A tryptophan on the last helix of the target, a TfoX C-terminal domain-containing protein from Bacillota, stands out in a largely helical site rich in acidic residues. The binder is a 64-residue minibinder that meets this site with two helices. All structures and binding outcomes here come from computation rather than measurement.

Target sequence: MGELLKLPNIGKEVESQLNKVGIFSYDELKDIGTEQAWLKIQEIDSSACIHRLLALEGAIQGVKKTALPQERKAELKDFYNWHKCK

Starting binder: SLSELERMARRLRRGLRALQRMRAMYHRSGDKRAMRDTSRAYQQLAAAHDIVFELIRAERRRQQ

This is the structural model for those sequences.
Amino acid sequence: MGELLKLPNIGKEVESQLNKVGIFSYDELKDIGTEQAWLKIQEIDSSACIHRLLALEGAIQGVKKTALPQERKAELKDFYNWHKCK
Amino acid sequence: SLSELERMARRLRRGLRALQRMRAMYHRSGDKRAMRDTSRAYQQLAAAHDIVFELIRAERRRQQ
């Protein structure tokens, strides 16, 4: 494994969680998409935070999460607030 | 076939993004009924997308 660690914003903990929910490659992460990957992680880690959501999107786009377009960040914040129940 | 499953997954993702944007619009406008209805539609479509994603993964493993 370790393929996801090569992506921006993805550290060992996030890679481990992605692997636990069946995501092992960039192509798989891109196929499932940011929101759905995050929801799968939330099922195994109820403390999944907004920063992890932004990190996943940045990884798919190939940029640091701080460089994401503001409209997309706002969209993800709305999504996070919608699903952030424990 | 794998190509059919992949096409379906792309269609489902497009639908999920559209419902997400619609729900956000209704949330901003305070339309609680429309917000609830789009939330329910989103949940149902997300469940279908999960199944298709798992079918794609199984099919890719078979072809390896």
């Amino acid at each position: 494994m370790g393929e996801l660690l090569k992506l921006p914003n993805i550290g060992k903990e996030v890679e481990s969680q992605l692997n636990k929910v069946g995501i092992f490659s960039y192509d798989e992460l891109k196929d499932i998409g940011t929101e759905q990957a995050w929801l799968k992680i939330q099922e195994i880690d109820s403390s999944a935070c907004i920063h992890r959501l932004l990190a996943l999107e940045g990884a798919i786009q190939g940029v640091k999460k701080t460089a994401l377009p503001q409209e997309r960040k706002a969209e993800l914040k709305d999504f996070y607030n919608w699903h952030k129940c424990k | 076939s794998l190509s059919e499953l992949e096409r379906m997954a792309r269609r489902l993702r497009r639908g999920l993004r559209a419902l997400q944007r619609m729900r956000a619009m209704y949330h901003r406008s305070g339309d609680k009924r429309a917000m609830r209805d789009t939330s329910r539609a989103y949940q149902q479509l997300a469940a279908a997308h999960d199944i298709v994603f798992e079918l794609i993964r199984a099919e890719r493993r078979r072809q390896q």

Each trial modifies the parent, the best design so far, and is compared with it.

## Trial 1: Q20M+Y42L

The Q20M+Y42L variant is dropped, with far worse predicted binding. In the parent, Gln20 and Tyr42 hydrogen-bond to target Glu35 and Gln36, respectively, and Tyr42 lies against target Phe79 and Trp82. Neither new side chain can form those bonds, which may explain why the variant cannot be placed reliably.

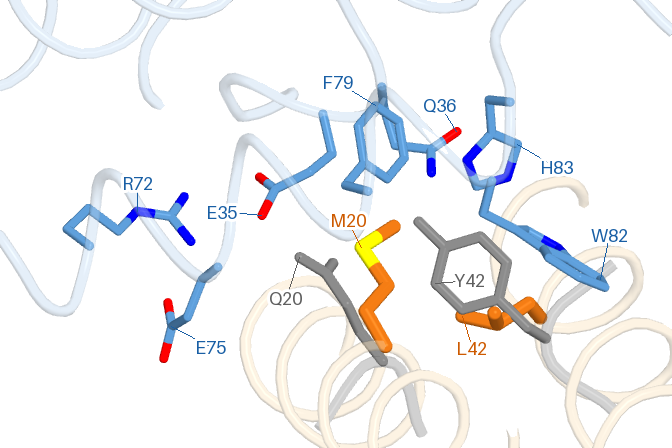
Q20M+Y42L near target Glu35, Gln36, Phe79 and Trp82, with old side chains gray, new ones orange and target residues blue. The close-ups each come from a single predicted structure, whose polar contacts are dashed; the description keeps to bonds found in a majority of the models.

## Trial 2: H49E+F53Y

The predicted interaction between the target and the H49E+F53Y variant suffers badly. Binder His49 and Phe53 both rest on target Ile32 in the parent. The variant has no dependable model, and the two effects cannot be separated here.

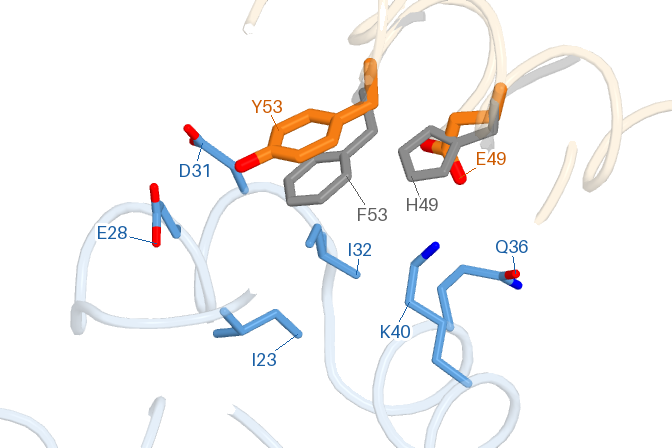
H49E+F53Y near target Glu28, Asp31, Ile32 and Gln36.

## Trial 3: Y42V+E54Y

With Y42V+E54Y, the modelled association deteriorates sharply. The binder gives up its Tyr42 ring and the Glu54 charge that pairs with target Lys40. Either loss could matter, and the resulting arrangement is uncertain.

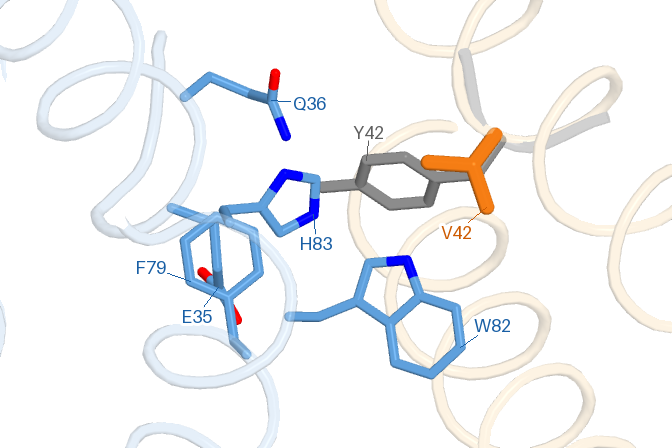
Y42V near target Gln36, Phe79 and Trp82.

## Trial 4: A24S

With A24S, the complex is predicted to be more tightly bound. Binder Ala24 only grazes target Asp78, whereas serine hydrogen-bonds to it, the likely source of the gain. Binder Gln20 also shifts its hydrogen bond from target Glu35 to Asp78, while binder Arg17 pairs with Glu35. A24S is carried forward.

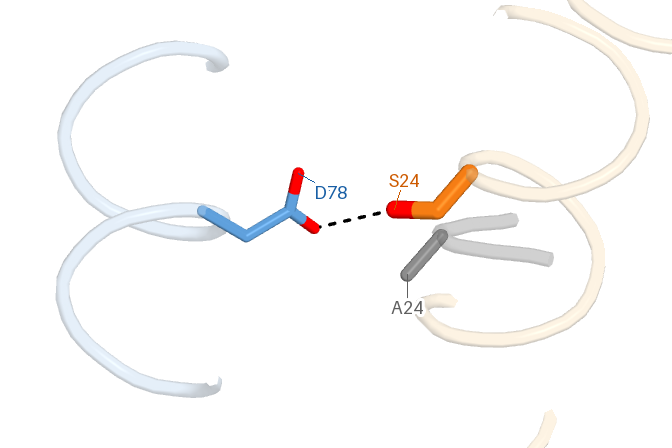
A24S beside target Asp78.

## Trial 5: S24H+F53K

S24H+F53K yields a far looser predicted binder, with no reliable placement. Histidine replaces the small hydroxyl group bonded to target Asp78, and lysine replaces a ring lying against target Glu28, Asp31 and Ile32. Crowding and lost nonpolar contact are both plausible causes.

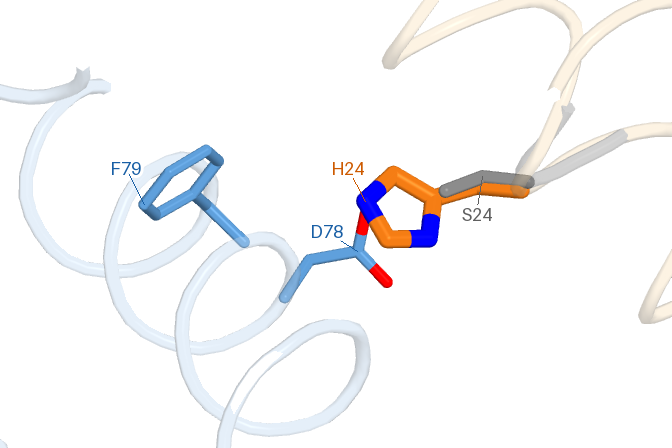
S24H, overlaid on the parent's pose, near target Asp78 and Phe79.

## Trial 6: E6K+R23H

The E6K+R23H variant is predicted to bind better and becomes the parent. Binder Glu6 places a negative charge near target Asp31, whereas lysine touches that residue without the repulsion. Binder His23 keeps arginine's contact with target Trp82 and adds a hydrogen bond. Either substitution may help, although binder Arg21 and Arg57 lose their salt bridges.

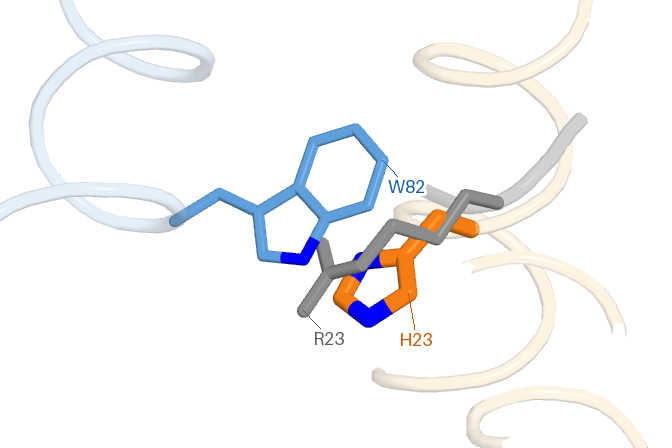
R23H beside target Trp82.

## Trial 7: Q20R+H23V

The computed interaction with the Q20R+H23V variant is essentially unaffected, so the parent stays. Binder Arg20 trades a hydrogen bond to the target's Glu75 backbone for a salt bridge with its Asp78. Binder Val23 still touches target Trp82 but cannot hydrogen-bond to it. The gains and losses may cancel.

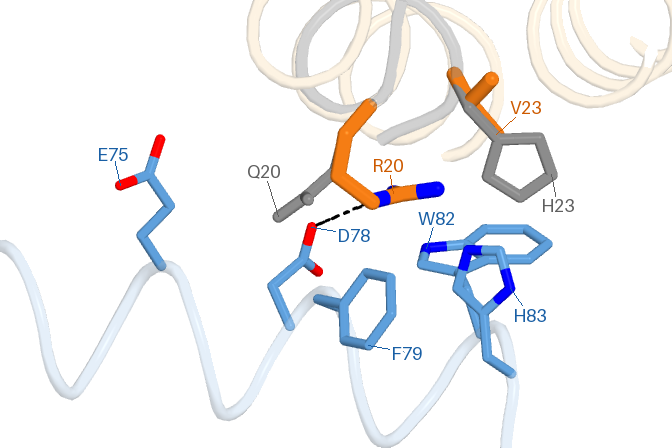
Q20R+H23V near target Glu75, Asp78, Phe79 and Trp82.

## Trial 8: R17E+R57I

With R17E+R57I, the predicted association deteriorates greatly. Reversing the charge at binder position 17 removes the salt bridge to target Glu35. Binder Ile57 still touches target Gly22, as arginine does. Losing two positive charges probably suits this acidic site poorly.

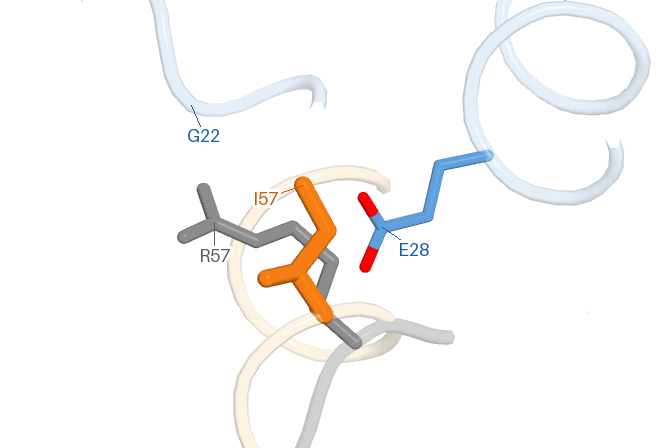
R57I near target Gly22 and Glu28.

## Trial 9: F53N

With F53N, the modelled complex is more loosely bound. Binder Phe53 spans target Glu28, Asp31 and Ile32, but asparagine reaches only Ile32. The smaller, polar side chain apparently covers too little of this patch.

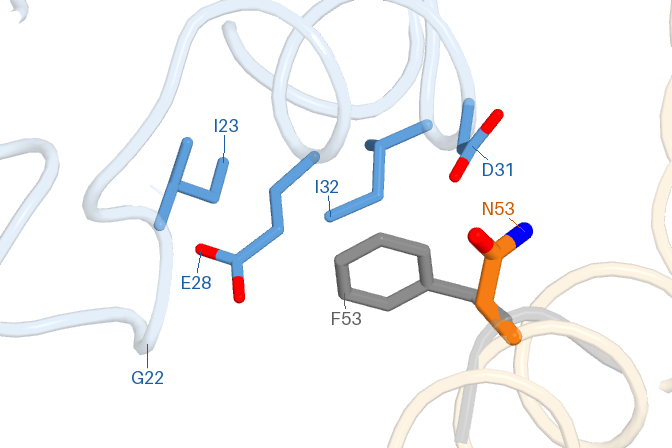
F53N near target Glu28, Asp31 and Ile32.

## Trial 10: R17S+Y42L

R17S+Y42L yields a binder expected to be much looser, and its position on the target is unresolved. It lacks both the arginine that pairs with target Glu35 and the tyrosine that links target Gln36, Trp82 and His83. Neither loss is isolated.

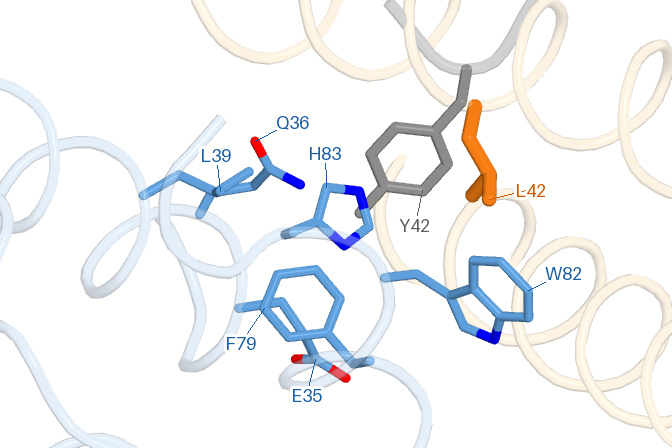
Y42L near target Gln36, Trp82 and His83.

## Trial 11: R13D

The R13D variant is dropped, as it is predicted to bind far worse. Binder Arg13 hydrogen-bonds to the backbone of target Asp31 and leans on Ile32. Aspartate does neither and sits close to target Glu35, so repulsion probably compounds the loss.

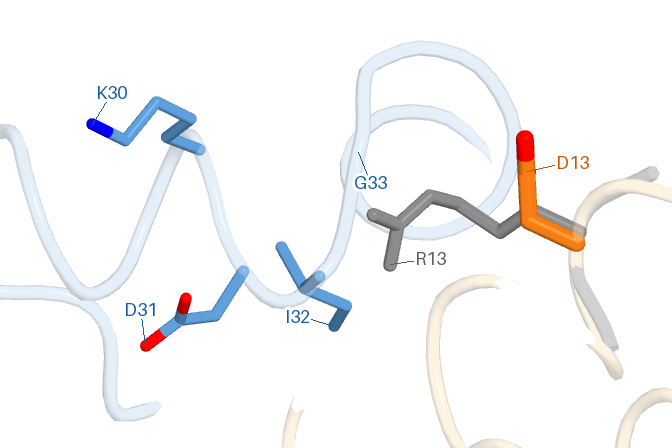
R13D near target Asp31, Ile32 and Gly33.

## Trial 12: F53Y

The predicted interaction with the F53Y variant is about unchanged, and the parent stays. Binder Tyr53 keeps a ring against target Asp31 and Ile32 and adds a hydrogen bond to the target's Glu28 backbone, without net benefit. This tolerance points to H49E as the likelier liability in trial 2, although the parent differs.

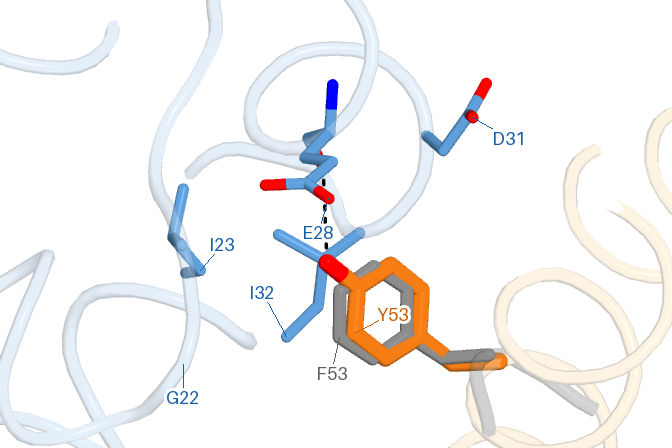
F53Y near target Glu28, Asp31 and Ile32.

## Trial 13: R17E

With R17E, the computed association deteriorates. The salt bridge to target Glu35 disappears, and binder Glu17 finds no lasting partner. The decline is smaller than in trial 8, which suggests that R57I adds a cost there.

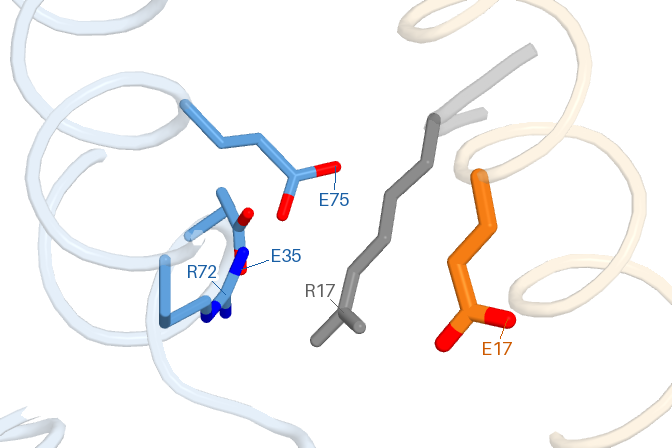
R17E near target Glu35, Arg72 and Glu75.

## Trial 14: H23N+R57A

With H23N+R57A, the complex is predicted to be far more loosely bound. Binder Asn23 preserves both the hydrogen bond and the packing with target Trp82, whereas binder Ala57 loses the contact with target Gly22. R57A is therefore the likelier cause, though it is not tested alone.

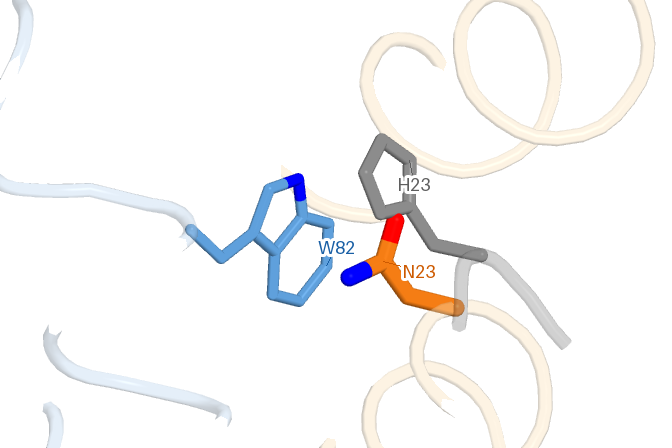
H23N beside target Trp82.

## Trial 15: Q20T+R57K

Q20T+R57K yields a tighter predicted binder, which becomes the parent. Binder Thr20 loses the bond to the target's Glu75 backbone but fits against its Asp78, Phe79 and Trp82. Where arginine only touches target Gly22, binder Lys57 hydrogen-bonds to that residue's backbone and contacts target Glu28. Binder Arg17 switches from target Glu35 to Glu75, which also pairs with binder Arg21. The gain cannot be assigned to either substitution alone.

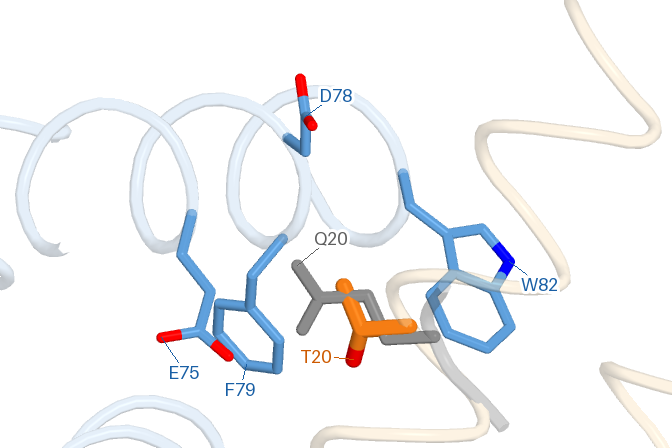
Q20T near target Glu75, Asp78, Phe79 and Trp82.

## Trial 16: L16M

The L16M variant shows no clear gain or loss in predicted binding and is not kept. Methionine lies against target Gln36, which leucine only brushes, and binder Arg17 returns from target Glu75 to Glu35. The added contact brings no evident advantage.

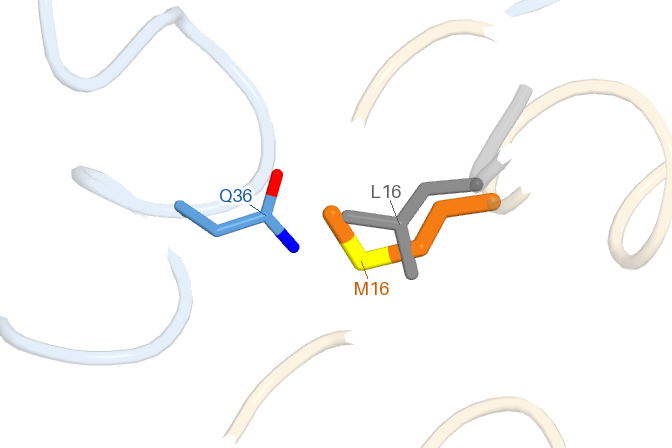
L16M beside target Gln36.

## The resulting design

The best design overall is that of trial 15, which carries E6K+Q20T+R23H+A24S+R57K. It is predicted to bind far better than the starting binder, and its interface is modelled with confidence.

Final sequence: SLSELKRMARRLRRGLRALTRMHSMYHRSGDKRAMRDTSRAYQQLAAAHDIVFELIKAERRRQQ

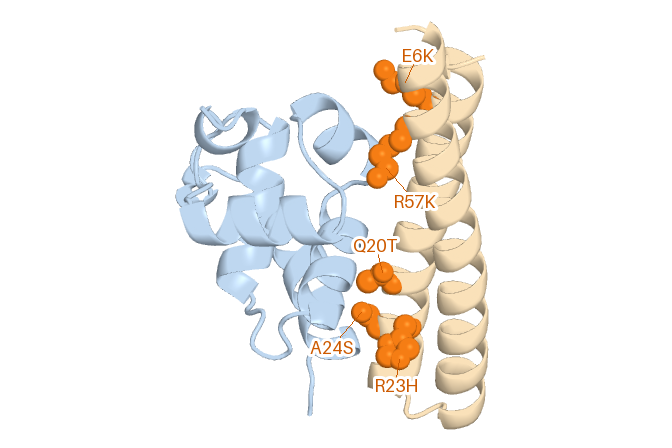
The final complex, with the target pale blue, the binder pale orange and the substituted side chains as orange spheres.

## What the predictions favor

Around target Asp78, Phe79 and Trp82, the predictions favor a binder with compact threonine at position 20, a hydrogen-bonding residue such as histidine at 23, a small hydroxyl at 24 and tyrosine at 42. Of these, only Ser24 is tested alone, but every variant lacking Tyr42 fares far worse. Over target Ile32, they favor phenylalanine or tyrosine at binder position 53 and probably retention of His49. Binder position 16 accepts leucine or methionine.

Facing the target's acidic side chains and backbone carbonyls, they favor arginine at binder positions 13 and 17, a long basic side chain at 57 and possibly lysine at 6. They argue against acidic residues at 13, 17 and probably 49, against short or nonpolar side chains at 57, and against removing the aromatic rings at 42 and 53.